The target was a carbonic anhydrase, an enzyme that interconverts carbon dioxide and bicarbonate. The site addressed by the binder, a 120-residue nanobody, was a surface where helices, strands and their connecting loops met. All structures and binding effects described here were inferred by computation, and none was observed in an experiment.

Target sequence: MAEGKFATSVTCMDGRIQLPLAKWIKENYSVDYVDAITEPGVDKKVADNSDLESIKTKVGISINAHKSELIVVSGHYDCAGNPVSDEEHKSQIKKGVEVISSWNTGAKVIGVWVDDTWNVNVL

Starting nanobody: EVQLVESGGGLVQAGGSLRLSCAASGFTSGFFATDWYRQAPGKQRVVVASIFKSGRIAYSNSVKGRFTISRDNAKNTVYLQMNSLKPEDTAVYYCAASGNLASSGNTEYWGQGTQVTVSS

This is the structural model for those sequences.
Amino acid sequence: MAEGKFATSVTCMDGRIQLPLAKWIKENYSVDYVDAITEPGVDKKVADNSDLESIKTKVGISINAHKSELIVVSGHYDCAGNPVSDEEHKSQIKKGVEVISSWNTGAKVIGVWVDDTWNVNVL
Amino acid sequence: EVQLVESGGGLVQAGGSLRLSCAASGFTSGFFATDWYRQAPGKQRVVVASIFKSGRIAYSNSVKGRFTISRDNAKNTVYLQMNSLKPEDTAVYYCAASGNLASSGNTEYWGQGTQVTVSS
């Protein structure tokens, strides 16, 4: 049985953002661990609301097994899997929050943008 | 419709205290979390403290040990007790509530904000 407090992160697989994002979540939401659910360019994928069964299953495990109360959906600067403008990323992240909120997990869902200095910005 | 109204802001000297209130009206039993955010001039809005439906409390590291969030369910009110205030705490403070409120179509509600100014 896992101990401690968990949050759920739905994030791009890009290695440059993993530590900054996890640190930000821990520092702002008083969690001990962050479950990382990754896809290249995940903000586009969730915004498109297609082929999400794997992501939804993993989110369900984080919520049900680890009792996460928070899902953080992110996109980031210079994303190879989603090479669109910063503003398009932010729009996709906001749409992804709506999509994931529709899953009725009981967890708070937020969207964040990881910028060109790897700072995390709440949308 | 859900409404959130912040109060309790004002001008205070460094080292002082303020207590902010976030009074909710309308359907509140569907909230997953209620949060305090703040936005300093020219800066992005950042989370300060959260209280989840379960009763779990979270703080940003920047305020931990100085600020206390609490909830009075009988009054549908969430409070932020701010002690040992610093000039860096100067901001507009917003409360927000999140949840699946399908009848309204919204997943998040925001108050109008209350100004806190900490003079040195």
């Amino acid at each position: 049985m896992a101990e401690g407090k968990f949050a759920t992160s739905v994030t791009c697989m890009d290695g440059r953002i993993q530590l900054p994002l996890a640190k930000w979540i821990k520092e702002n939401y008083s969690v001990d661990y962050v479950d990382a659910i990754t896809e290249p360019g995940v903000d586009k994928k969730v915004a498109d609301n297609s082929d999400l069964e794997s992501i939804k299953t993993k989110v369900g495990i984080s919520i049900n097994a680890h009792k996460s109360e928070l899902i953080v959906v992110s996109g980031h600067y210079d994303c190879a899997g989603n090479p669109v403008s910063d503003e398009e990323h932010k729009s996709q992240i906001k749409k992804g929050v709506e999509v994931i909120s529709s899953w009725n997990t009981g967890a708070k869902v937020i969207g964040v943008w990881v910028d060109d200095t790897w700072n995390v910005n709440v949308l | 419709e859900v409404q959130l109204v912040e109060s309790g802001g004002g001008l205070v000297q460094a080292g002082g205290s303020l207590r902010l209130s976030c009074a909710a009206s309308g359907f509140t039993s569907g909230f997953f979390a209620t949060d305090w955010y703040r936005q300093a001039p020219g800066k992005q809005r950042v989370v300060v403290a959260s209280i989840f439906k379960s009763g779990r409390i979270a703080y940003s590291n920047s305020v931990k040990g100085r600020f206390t969030i609490s909830r009075d369910n009988a009054k549908n009110t969430v409070y932020l007790q701010m002690n040992s205030l610093k000039p860096e705490d100067t901001a507009v403070y917003y409360c927000a509530a999140s949840g699946n409120l399908a009848s309204s179509g919204n997943t998040e509600y925001w108050g109008q904000g209350t100004q806190v100014t900490v003079s040195s």

Residues are numbered sequentially along each chain, without an antibody numbering scheme. In the starting model, target K108 formed a salt bridge with binder D35, hydrogen-bonded to S98 and lay against A33 and F52. Target E69 met F52, S54 and R56 of CDR2, while the target stretch from E27 to S30 was held by binder V47, R56, A58, Y59 and N61.

The first mutant, F52Y in CDR2, ranked far below the starting design. Either ring rested against target E69 and K108, and binder T107 even gained a contact with target S101, so the contacts did not explain the drop. The added hydroxyl may have been costly to bury.

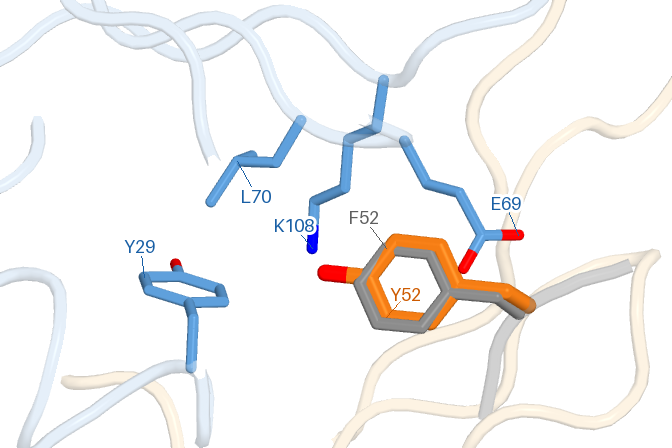
F52Y beside target Y29, E69, L70 and K108, with the old side chain in gray, the new one in orange and target residues in blue. Only one of the repeated predictions is pictured each time, with dashes for its possible hydrogen bonds; only those that persist from model to model count as bonds in the text.

With A58H in CDR2 and S98Y in CDR3, predicted affinity fell steeply. Binder A58 had sat against target Y29, and S98 had hydrogen-bonded to target K108. The mutant could not be placed reliably on the target. Both substitutions put a ring where a small side chain had been, so crowding was a plausible cause.

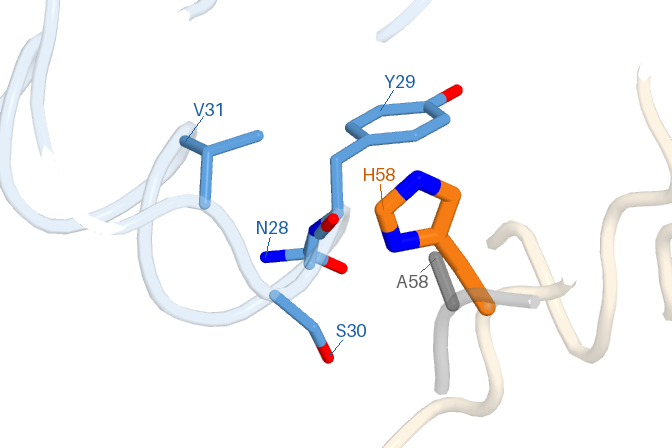
A58H with target N28, Y29, S30 and V31.

F52H combined with S98Q also scored far below the start. The original residues both touched target K108, and F52 also lay against target E69. No dependable binding geometry emerged, so the new contacts were unknown. A more polar ring or a longer side chain could each have disturbed the surroundings of the lysine.

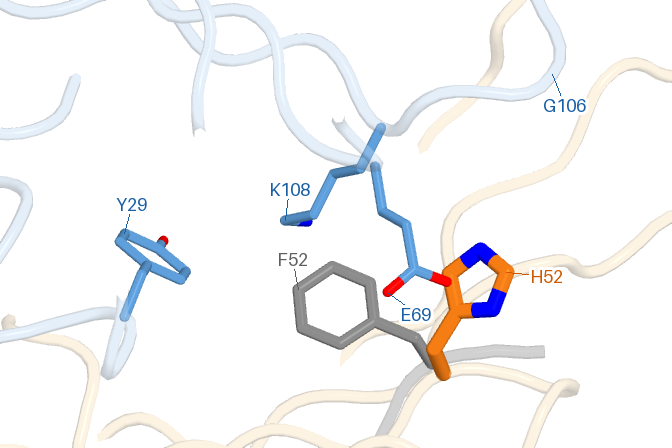
F52H, with the mutant laid onto the earlier design's pose, near target Y29, E69, G106 and K108.

F32L in CDR1 ranked higher than the start and became the working design. Phenylalanine had covered target G106 and A107, whereas leucine rested on G106 alone. The contacts offered no clear reason for the gain, though a smaller, more flexible hydrophobic group may have fitted this loop more comfortably.

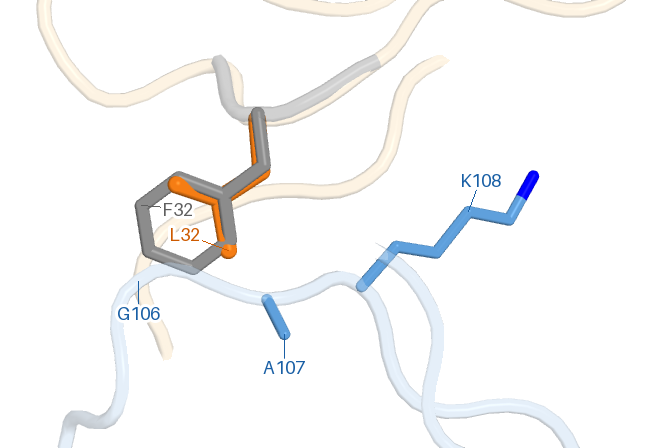
F32L next to target G106, A107 and K108.

S98T, N100Q and S104G, all in CDR3, together raised predicted affinity and were carried forward. In the working design S98 had only leaned on target K108, while T98 both packed against it and hydrogen-bonded to it. Binder Q100 grazed target N104, as the asparagine had, and also G106. Binder G104 brushed target N104, where serine had made no lasting contact.

Further along the loop, the backbone of binder G105 gained a hydrogen bond to target N104, and binder N106 settled against target S101 and bonded to the backbone of A107. Threonine's methyl group may have steadied its hydroxyl, and glycine may have let the loop turn closer, but no substitution was tested alone.

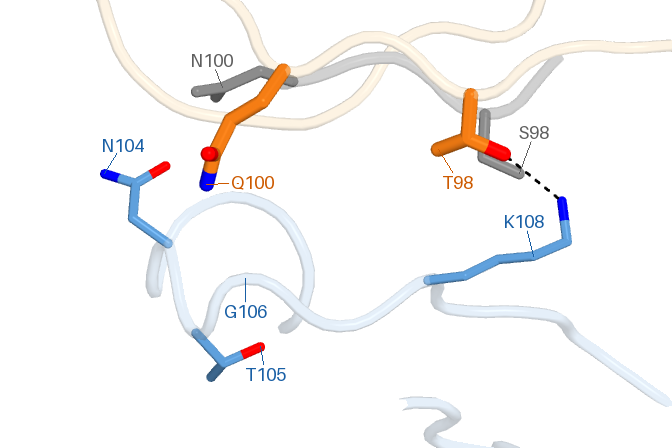
S98T and N100Q with target N104, T105, G106 and K108.

The mutant carrying L32D and S54R ranked far lower than the working design. D32 lay against target A107 and K108 instead of G106. Binder S54 had hydrogen-bonded to target E69, which R54 hardly reached. Despite some new contacts, CDR3 lost the bonds from G105 and N106, along with a salt bridge from binder E108 to target K108. Each new charge was near an opposite one, yet neither formed a salt bridge, so the cost of shedding water may have gone unpaid.

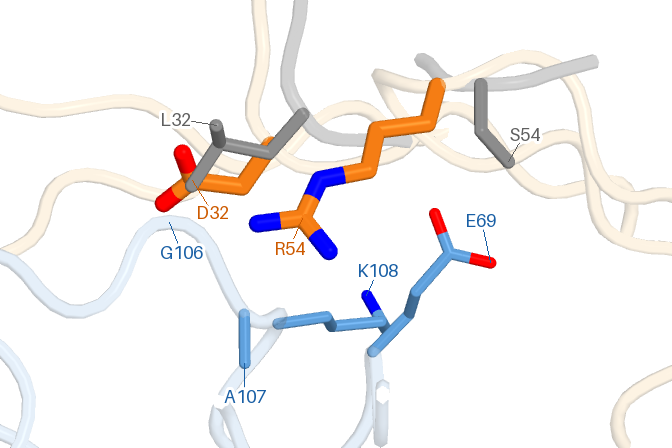
L32D and S54R with target E69, G106, A107 and K108.

Predicted affinity dropped sharply with L32V plus F52Y. V32 touched target K108 in place of G106, Y52 lay on target E69 as phenylalanine had, and binder T98 stopped packing against the lysine. Since F52Y had done badly alone in the starting design, it was the likelier cause, leaving the effect of valine unresolved.

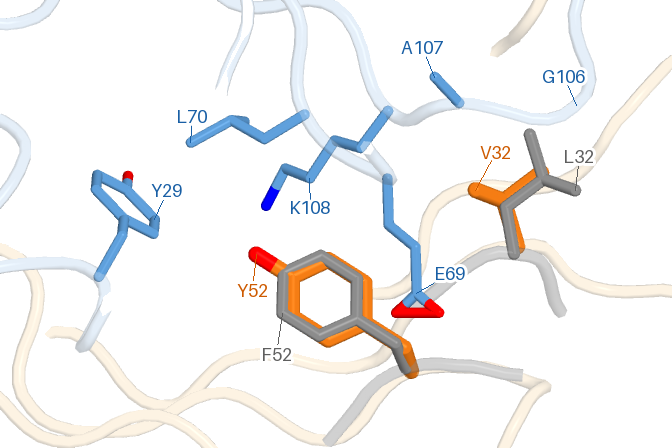
F52Y and L32V among target Y29, E69, L70, G106, A107 and K108.

I57P in CDR2 with N106Q in CDR3 scored above the working design, and both were kept. I57 had only skimmed target S30, and proline made no persistent contact. Binder Q106 stayed against target S101, added packing on V109 and hydrogen-bonded to the backbone of V109 instead of A107. Binder G105 gained a main-chain bond with target S101 and F52 reached target L70, although Q44 lost its packing on target N121. Glutamine's extra methylene plausibly carried the amide to the target strand, while proline may have stiffened CDR2. Their shares could not be separated.

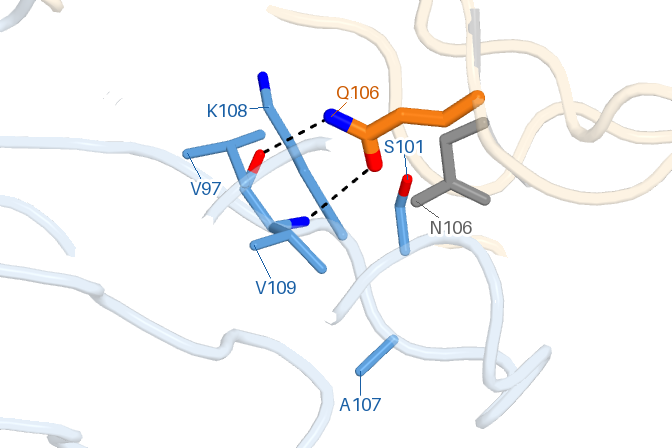
N106Q with target V97, S101, A107, K108 and V109.

P57T with T107V left the ranking about the same, and the working design stood. T57 lightly touched target K5 and S30, binder position 107 had no stable contact in either form, and F52 slipped off target L70. Both positions seemed peripheral, and proline did not appear essential.

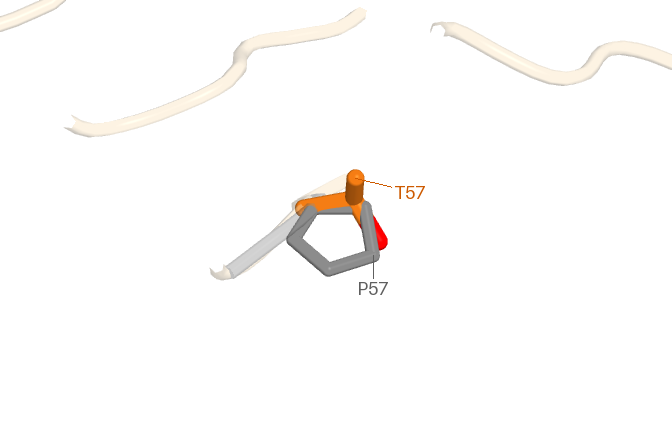
P57T, with no target residue close enough to be drawn.

T28V and T34V in CDR1, together with S103A in CDR3, scored level with the working design and were not adopted. None of these positions engaged the target steadily before or after. Hydrogen bonds from binder R56 to the backbone of target Y29 and from binder G105 to target S101 disappeared, suggesting that neither was decisive.

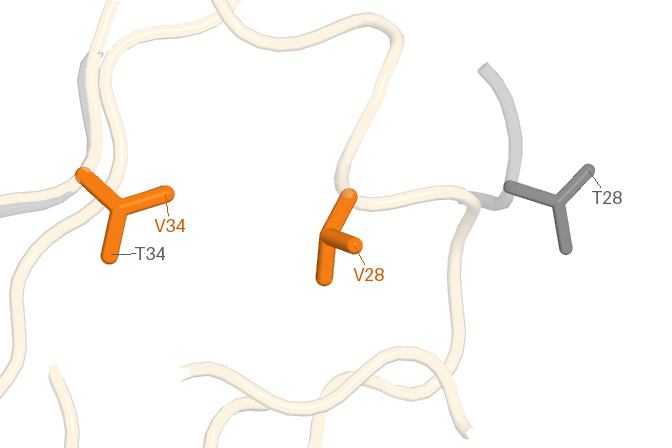
T28V and T34V, with the old binder laid onto the new pose and no target residue near enough to be drawn.

The combination of L32F, P57N and E108L ranked lower. F32 touched target G106 and K108, as leucine did by this stage, and N57 just reached target S30. Binder E108 had been in marginal contact with target K108, which L108 did not maintain. Binder F52 lost target L70 and G105 lost its bond with S101, while Q106 gained one to the target A107 backbone. The result agreed with the earlier preference for leucine at 32, though removing a negative charge near the lysine could also have mattered.

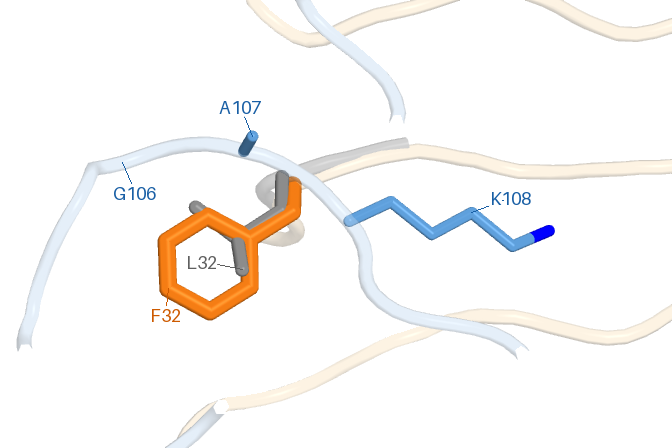
L32F beside target G106, A107 and K108.

R56Y in CDR2 left predicted affinity essentially unchanged. Arginine had packed against target K5, bonded to the backbones of Y29 and S30, and formed a salt bridge with E69. Tyrosine kept the K5 and S30 contacts, and the backbone of binder S54 gained a bond to target E69. The salt bridge was apparently replaceable, but the working design retained arginine.

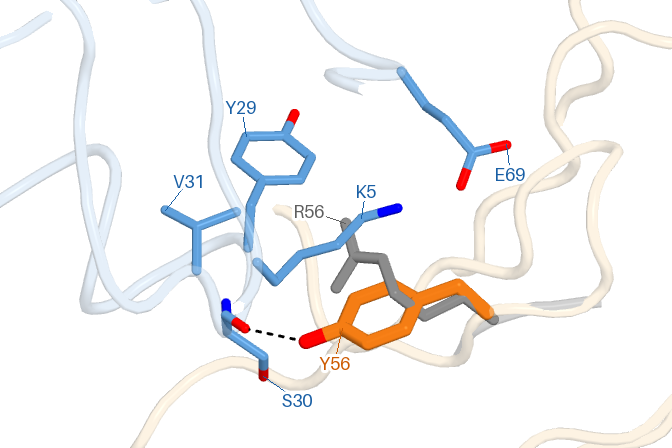
R56Y with target K5, Y29, S30, V31 and E69.

R56S likewise ranked alongside the working design and was not taken up. Serine exchanged all of arginine's contacts for a hydrogen bond to target K5. The backbone of binder P57 also bonded to K5, and Q44 lost its bond to target N121. Arginine's interactions probably brought little net benefit, as can happen when water competes for the same polar groups.

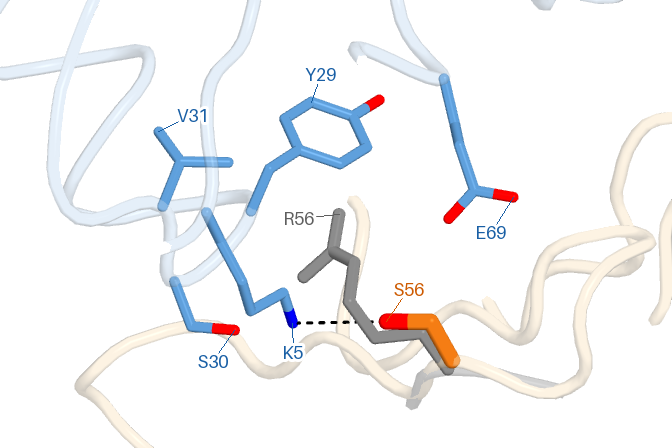
R56S with target K5, Y29, S30, V31 and E69.

Predicted affinity fell with G104I and Q106M in CDR3. Isoleucine lost glycine's light touch on target N104. Methionine lay against target K108 and V109 but could not reproduce glutamine's backbone hydrogen bond. Target K108 also lost its packing with binder A33 and its bond with T98, and binder G105 no longer bonded to target S101. The loop may have needed the flexible glycine, the polar amide or both.

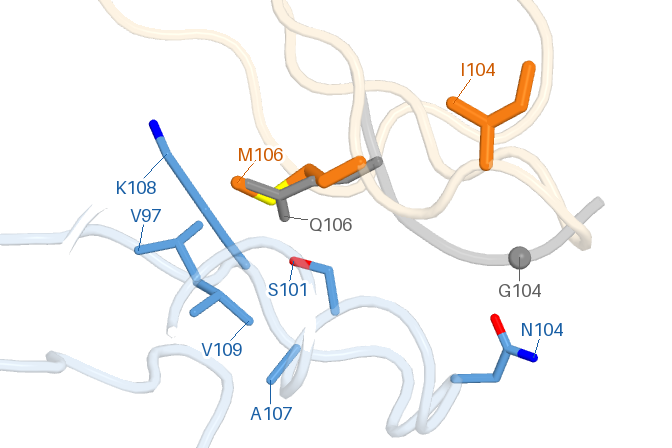
Q106M and G104I with target V97, S101, N104, A107, K108 and V109.

A33Y in CDR1 with R56K in CDR2 scored far below the working design. Y33 touched target K108 as alanine had, while K56 kept only a faint contact with target E69. Some contacts formed elsewhere, but binder L32 came off target G106, V47 came off N28, and Q44 lost its bond to N121. Because position 56 had tolerated tyrosine and serine, bulk at 33 was the more likely cause, perhaps by shifting the whole nanobody.

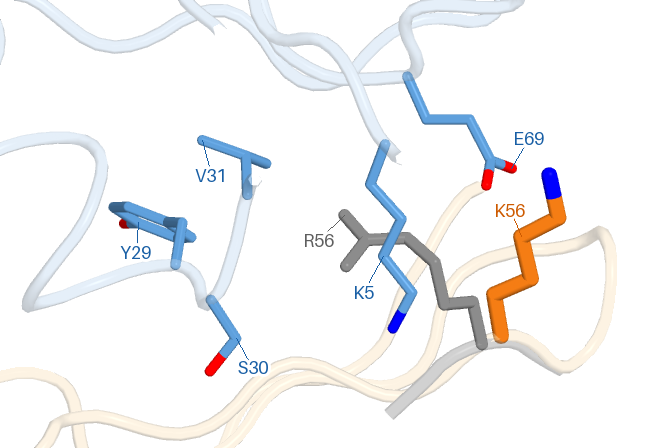
R56K with target K5, Y29, S30, V31 and E69.

The best design overall carried F32L, I57P, S98T, N100Q, S104G and N106Q. It ranked far above the start, and its interface was predicted with confidence.

Final nanobody: EVQLVESGGGLVQAGGSLRLSCAASGFTSGFLATDWYRQAPGKQRVVVASIFKSGRPAYSNSVKGRFTISRDNAKNTVYLQMNSLKPEDTAVYYCAATGQLASGGQTEYWGQGTQVTVSS

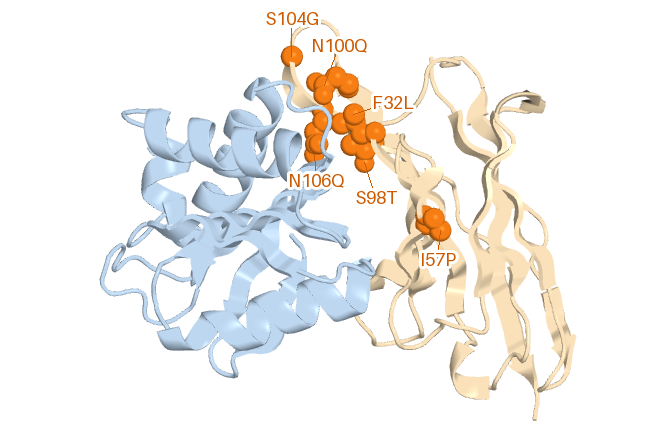
The final complex, with the target in pale blue, the binder in pale orange and side chains that differ from the start as orange spheres.

The predictions favored a binder that surrounded target K108 with compact side chains: leucine at 32, alanine at 33, threonine at 98 and the salt-bridging aspartate at 35, which was never varied. At target E69 they favored phenylalanine at binder position 52 and a hydrogen-bonding serine at 54. In CDR3, glycine at 104 and glutamine at 106 accompanied hydrogen bonds to the target backbone at S101 and V109. Binder V47, A58, Y59 and N61 held the target stretch from E27 to S30, while positions 56 and 57 accepted varied chemistry.

The clearest thing to avoid was tyrosine at binder position 52. On evidence from combined substitutions only, the predictions also disfavored bulky residues at 33, 58 and 98, histidine at 52, new charges at 32 and 54, and hydrophobic replacements at 104 and 106.